# Designing a minibinder against cytochrome c

The target was a cytochrome c from Alphaproteobacteria, possibly a single domain of the full protein. The site comprised helical surfaces rich in acidic residues, a short strand and neighbouring loops.

Target sequence: MQPVVSIKELMDSTVDPAADGVWDAVGTITTASGVDHHQPRSDEEWQAVRRHAVTLAEAMNLVMLDGRHAAPTGTRPGLGEQAPAQIEAAIRANPAQFDQFATATRDVAIDMVRAIDRHDVDAVMKLGGTLDDRCESCHVTYWYPNSPRPKT

Starting 90-residue minibinder: MSLVEIALESLGGELVEVDGRKAYKVKASSNTLKRIHKALKDMDVRRILVQDPYSGERAVVDVNDDEAPAKMRALATGYLLIFQDGTKLQ

In silico complex, binder last:
Amino acid sequence: MQPVVSIKELMDSTVDPAADGVWDAVGTITTASGVDHHQPRSDEEWQAVRRHAVTLAEAMNLVMLDGRHAAPTGTRPGLGEQAPAQIEAAIRANPAQFDQFATATRDVAIDMVRAIDRHDVDAVMKLGGTLDDRCESCHVTYWYPNSPRPKT
Amino acid sequence: MSLVEIALESLGGELVEVDGRKAYKVKASSNTLKRIHKALKDMDVRRILVQDPYSGERAVVDVNDDEAPAKMRALATGYLLIFQDGTKLQ
Repeated sequence: MQPVVSIKELMDSTVDPAADGVWDAVGTITTASGVDHHQPRSDEEWQAVRRHAVTLAEAMNLVMLDGRHAAPTGTRPGLGEQAPAQIEAAIRANPAQFDQFATATRDVAIDMVRAIDRHDVDAVMKLGGTLDDRCESCHVTYWYPNSPRPKT
Repeated sequence: MSLVEIALESLGGELVEVDGRKAYKVKASSNTLKRIHKALKDMDVRRILVQDPYSGERAVVDVNDDEAPAKMRALATGYLLIFQDGTKLQ
């Protein structure tokens, strides 16, 4: 199988929207109009959240496909990021490490599917924090290698 | 508590005191900063004061700037302090 898009494009199109779908499903939402305590309240709403978690898990499998470039050709590094060529070199130097980050994130998404199947709001909220930690661990390693505190 | 304080706590912020001022210490992950930015925009907050607790470097962040999450991430070394002065910016 050959990758169709870069890692950046996969994050923008698939991984980030799926993660947002799970994070948005539970917790406190604040707007100019006030505070809303969010959770799924019907089987249909739980199924919608489940589709986000499944999408996230499968997208992490796609992240591990060999030969995926870090960004489209000519992409400038984002603010504070190392350049796409340096990211690619870091992945090539230890592809097993890159796959371990992706697998760790996928495993959280699988745990989320199980918590969603139980309608367990507290578990989904807790796993949302774990998901953030897993995503950031990978980002710090490859995009922001000078950060002294990659996890919390 | 103000709406800003409630939002920061709900996103995992820890209340701390820096030089006699209240601030919220948040994880400076790309995802957390994106979600904080969205919450502040939805509350019509215009500007916030932030500081990297590691370096001490401060910046005023324009919440209407679509690049605000990236600017906050670039300032932060692992955490970011968001000052209670956000209530003055509402």

All structures and outcomes here were computed predictions, not measurements. Each mutant was made from the best design so far, called the parent, and compared with it.

## 1. K27H and R73P

The K27H/R73P mutant's predicted binding fell far below the parent's. In the parent, K27 on strand 2 formed a salt bridge with target D133, while R73 on helix 3 paired with target E136 and lay against target Y144. The mutant could not be placed reliably on the target. Histidine is shorter than lysine and mostly neutral, and proline disrupts helices, so either change could have been responsible.

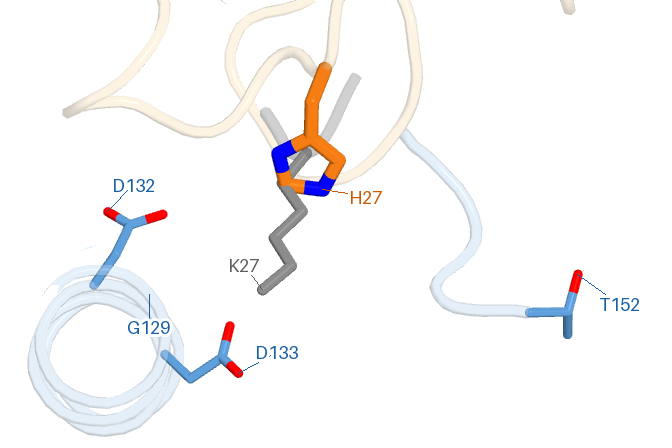
K27H near target D132 and D133, with the old side chain in gray, the new one in orange and target residues in blue. Only one of the repeated predictions is pictured each time, with dashes for its possible hydrogen bonds; only those that persist from model to model count as bonds in the text.

## 2. A28D, S30E and M43L

The A28D/S30E/M43L mutant was predicted to engage the target about as strongly as the parent, which was retained. Binder loop residue D28 gained a salt bridge with target R149, and E30 on helix 2 gained a hydrogen bond to target H139. However, they also sat near the target's acidic E136 and E81, respectively. Further along helix 2, L43 kept methionine's contact with target T31 but not T30, and binder K34 lost its salt bridge to target D20. Gains and losses may have cancelled.

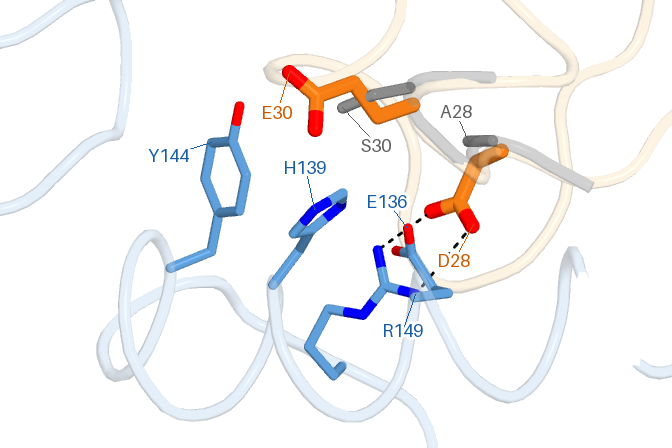
S30E and A28D with target E136, H139, Y144 and R149.

## 3. R35K, D42E and R73L

With R35K, D42E and R73L included, the binder was expected to bind far more weakly than the parent. On the parent's helix 2, R35 rested on target W23 and paired with target D24, and D42 shared a backbone hydrogen bond with target A32. No dependable arrangement emerged for the mutant. Leucine could not reproduce binder R73's salt bridge to target E136, a plausible cause, although the changes were not separated.

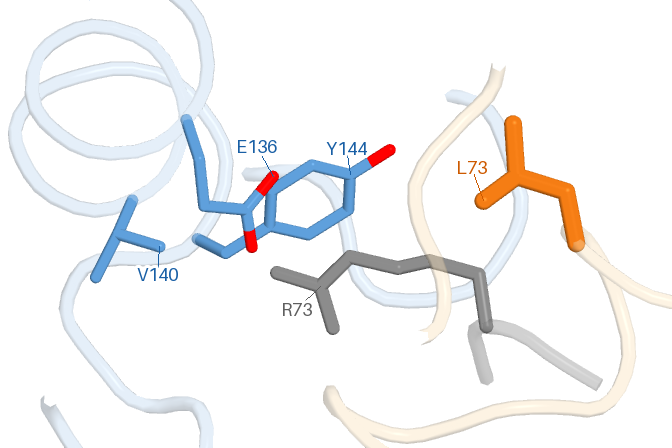
R73L with target E136, V140 and Y144.

## 4. S29T and T32I

The modelled interaction suffered with S29T and T32I. Binder loop residue T29 preserved serine's hydrogen bond to target D132 and added packing against it. On helix 2, I32 lacked the hydroxyl through which T32 had bonded to the same aspartate, and only grazed it. Binder T77 also lost contact with target P148. Placing a nonpolar group beside a carboxylate seemed the likelier cost.

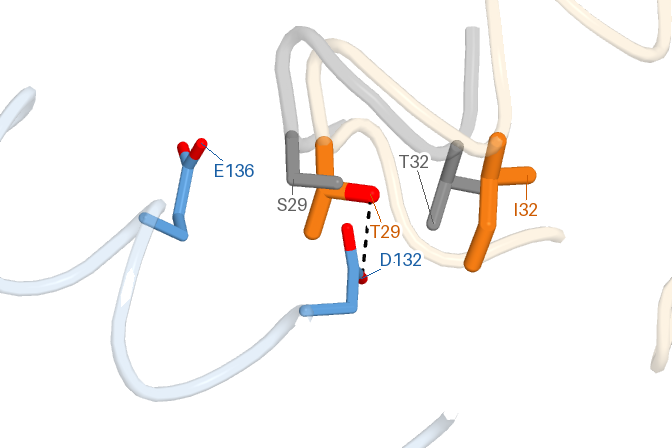
S29T and T32I with target D132 and E136.

## 5. A70I and R73T

The A70I/R73T mutant's computed binding was much poorer than the parent's. Both changes lay on helix 3, where A70 had only brushed target L79. The mutant's placement was too uncertain to assign contacts. Threonine was probably too short to reach target E136 and Y144 as arginine had, though the bulkier I70 may also have contributed.

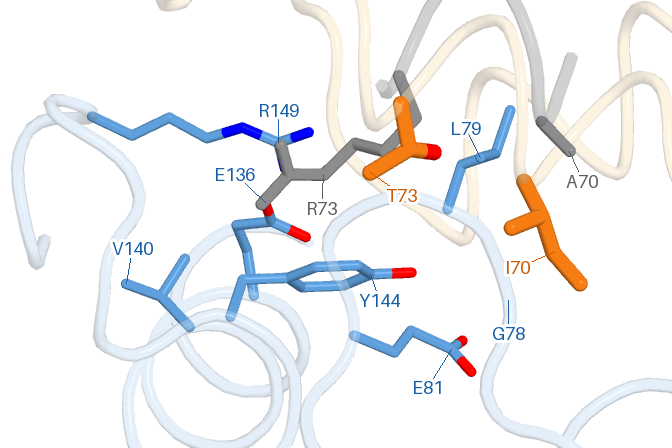
R73T and A70I with target L79, E136 and Y144 among the surrounding residues.

## 6. Y79H

The Y79H mutant engaged the target about as strongly as the parent in the prediction, and was not kept. Neither tyrosine nor histidine at this position on binder strand 5 made a persistent target contact, consistent with the neutral result.

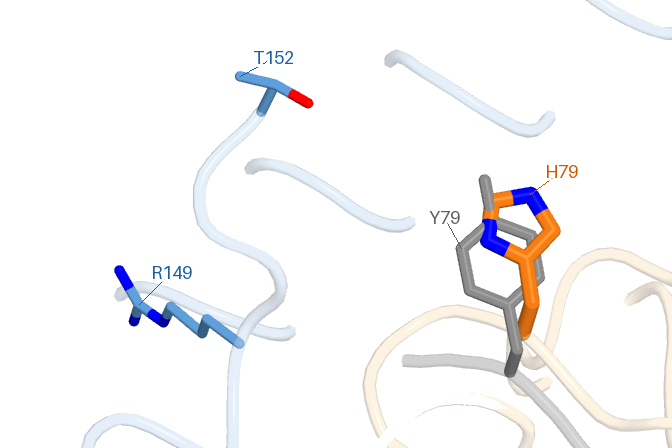
Binder change Y79H with target R149 and T152.

## 7. M43Y

With M43Y included, the binder was expected to track the parent closely, and the parent stayed. M43 on helix 2 had packed against target T30 and T31, whereas tyrosine only skimmed T30. Elsewhere, binder T77 picked up a contact with target P150. The methionine's packing therefore appeared dispensable or easily offset.

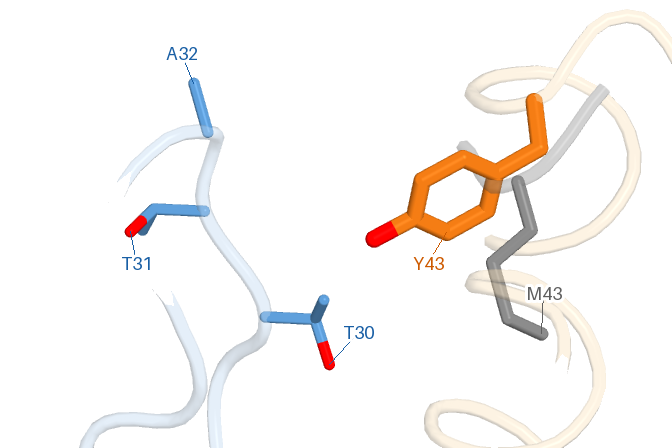
M43Y with target T30, T31 and A32.

## 8. S30D

The predicted interaction benefited from S30D, and this mutant became the parent. At the start of binder helix 2, serine had made a backbone hydrogen bond to target E136. Aspartate kept that bond, added hydrogen bonds to target H139 and Y144, and packed against the tyrosine. Binder T77 also gained contact with target P150.

The new bonds apparently outweighed repulsion from target E136. Glutamate in mutant 2 had bonded to target H139 but not Y144, suggesting that the shorter acid fitted better, although other changes clouded that comparison.

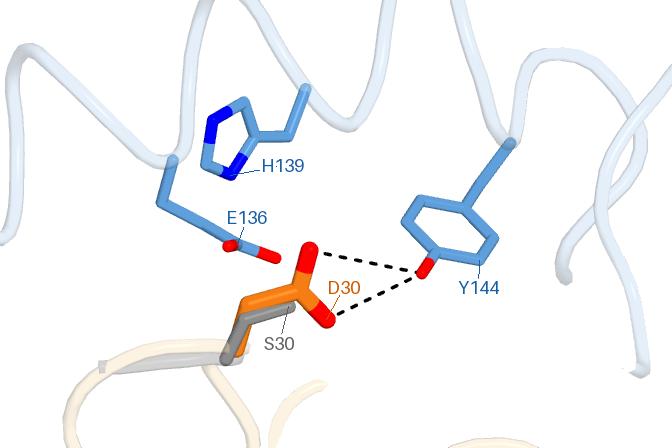
S30D with target E136, H139 and Y144.

## 9. N31F and T77S

The N31F/T77S mutant's predicted binding underperformed the new parent's. On helix 2, phenylalanine retained asparagine's packing against target W23 and also met target D132. Binder loop residue T77 had rested against target P148, R149 and P150, which the smaller serine scarcely reached. Either the looser loop packing or a nonpolar ring beside an acid could have explained the decline.

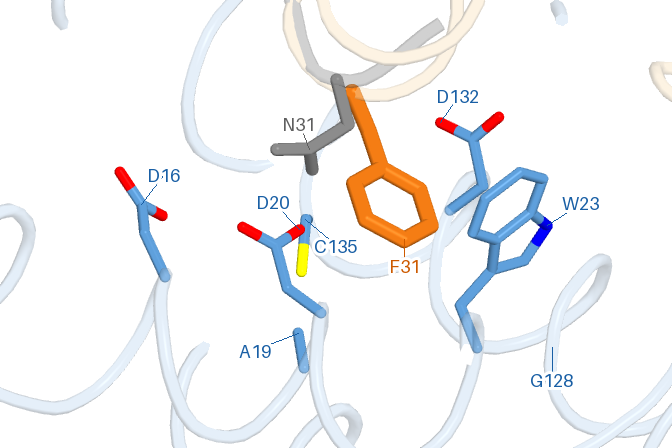
N31F with target D20, W23 and D132 among the surrounding residues.

## 10. L3F, R73L and A74S

The L3F/R73L/A74S mutant was modelled as engaging the target far less strongly than the parent. On helix 3, L73 touched target Y144 and R149 and made a backbone hydrogen bond to the latter, but the salt bridge to target E136 was gone. Binder S74 retained little of alanine's packing against target L79.

The binder also shifted. On helix 1, F3 lost leucine's faint target contacts, while I6 and S10 left target T30 and T28, respectively. The result again pointed toward binder position 73 without isolating it.

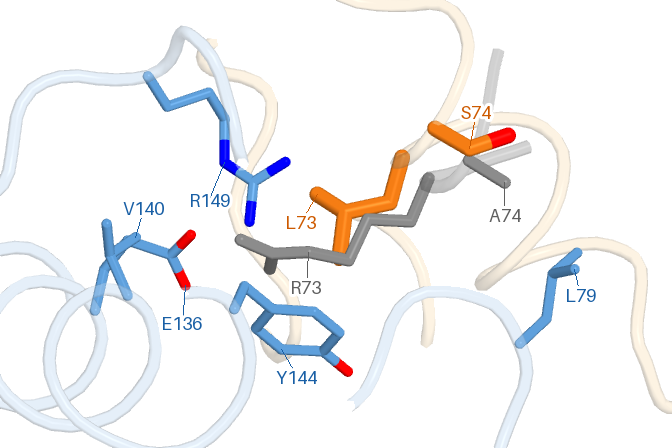
R73L and A74S with target L79, E136, V140, Y144 and R149.

## 11. S29T and K34R

With S29T and K34R together, the binder was expected to outbind the parent by a wide margin, and both changes were carried forward. On helix 2, lysine had paired with target D20 alone. Arginine, whose broad guanidinium group can serve neighbouring carboxylates, bridged to target D16 and D20 and packed against D16. Binder T29 again added packing against target D132 while keeping its hydrogen bond.

The gain came despite binder I6 and S10 losing contact with target V35 and T28. K34R offered the clearest chemical explanation, but neither change was tried alone.

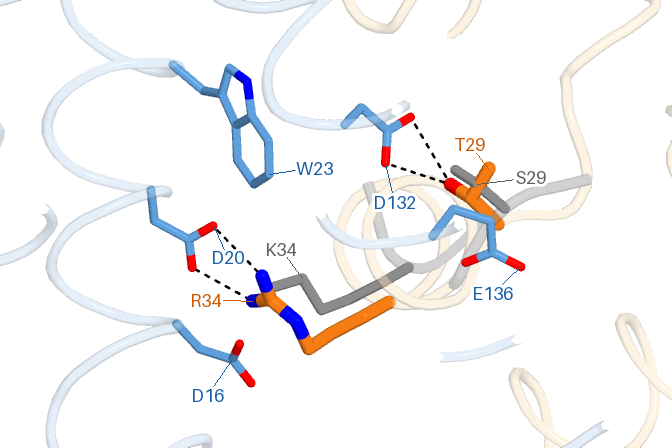
S29T and K34R with target D16, D20, W23, D132 and E136.

## 12. V26L

The computed interaction was essentially unaffected by V26L, which was not adopted. Neither side chain at this strand 2 position held a target contact. Elsewhere, binder E9 gained packing against target I29 and a hydrogen bond to target T30, while binder T32 and K71 lost their contacts with target D132 and L79. These exchanges may have balanced out.

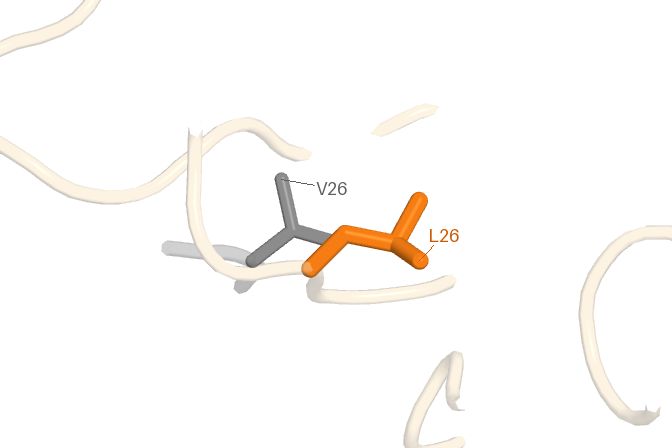
V26L, with no target residue close enough to be drawn.

## 13. R73P

The R73P mutant's predicted binding fell far short of the parent's. Proline kept none of arginine's contacts with target E136 and Y144, and the binder moved. Its T32 and K71 let go of target D132 and L79, while its E9 met target G27 and T28. A change at position 73 alone was thus enough for a large loss, although missing contacts could not be distinguished from distortion of helix 3.

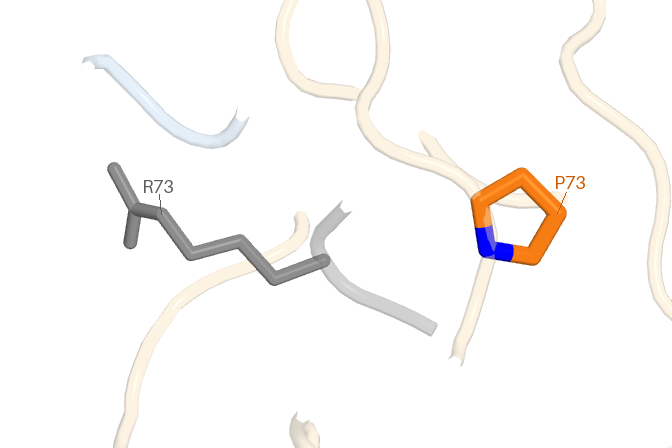
R73P, with the old binder laid onto the new pose and no target residue close enough to be drawn.

## 14. D30G, R73W and G78L

The D30G/R73W/G78L mutant was predicted to engage the target about as strongly as the parent, and did not replace it. Binder G30 kept the backbone bond to target E136 but gave up target H139 and Y144. Binder loop residue L78 lost glycine's marginal contacts with target R149 and P150.

On helix 3, W73 hydrogen-bonded to target E136 and packed against target V140, Y144, S147 and R149. Binder W73 and A76 also made backbone hydrogen bonds to target R149. Tryptophan may have compensated for the losses: unlike leucine, it offered both a broad surface and a side-chain donor for the glutamate.

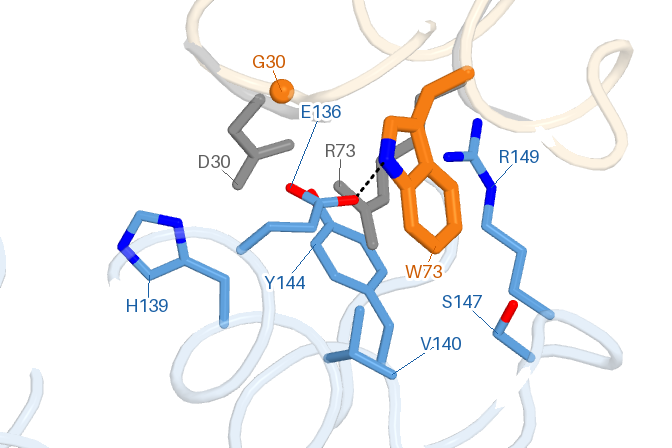
R73W and D30G with target E136, H139, V140, Y144, S147 and R149.

## 15. D44Y, A74V and K88E

The modelled interaction benefited from D44Y, A74V and K88E, and all three were kept. On helix 3, valine packed against target L79 as alanine had, perhaps more fully given its larger nonpolar surface. Binder positions 44, in a loop, and 88, on strand 6, made no lasting target contact before or after. The contacts did not clearly explain the gain.

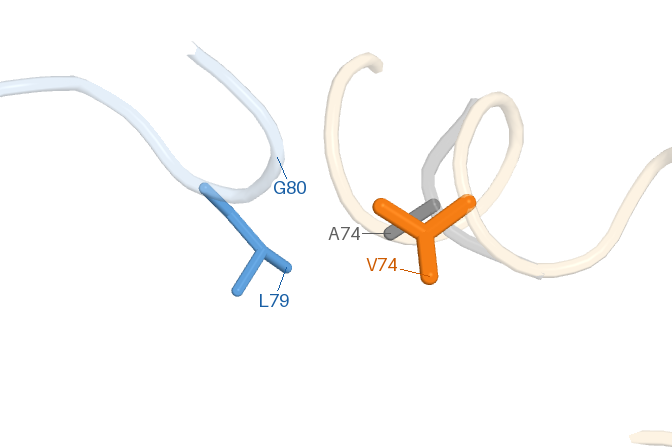
A74V with target L79 and G80.

## The final design and what the predictions favored

Mutant 15 was the best design overall, carrying S29T, S30D, K34R, D44Y, A74V and K88E. Its predicted binding was far better than the starting design's, and its interface was modelled with confidence.

Final sequence: MSLVEIALESLGGELVEVDGRKAYKVKATDNTLRRIHKALKDMYVRRILVQDPYSGERAVVDVNDDEAPAKMRVLATGYLLIFQDGTELQ

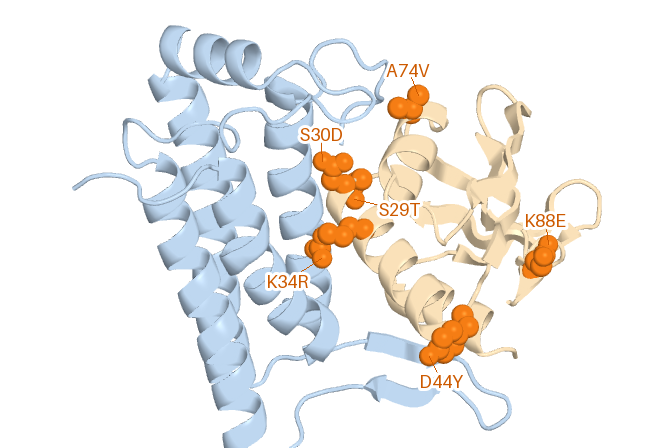
The final complex, with the target in pale blue, the binder in pale orange and side chains that differ from the start as orange spheres.

The predictions favored a polar, charged face on and around binder helix 2. Arginines at 34 and 35 met the target's D16, D20 and D24, and binder K27 paired with target D133. Threonines at binder positions 29 and 32 supplied hydrogen bonds to target D132. Despite the site's acidity, aspartate was favored at binder position 30, where it reached target H139 and Y144.

On helix 3, the predictions favored a large residue at 73 that could both bond to target E136 and pack against target Y144. Arginine did so, as did tryptophan in one combination. Small nonpolar residues at binder position 74 suited target L79, and threonine at 77 reached target P150.

The clearest change to avoid was proline at binder position 73. Leucine or threonine there, nonpolar replacements at 31 or 32, and serine at 74 or 77 also appeared only in mutants with poorer predicted binding, though always alongside other changes.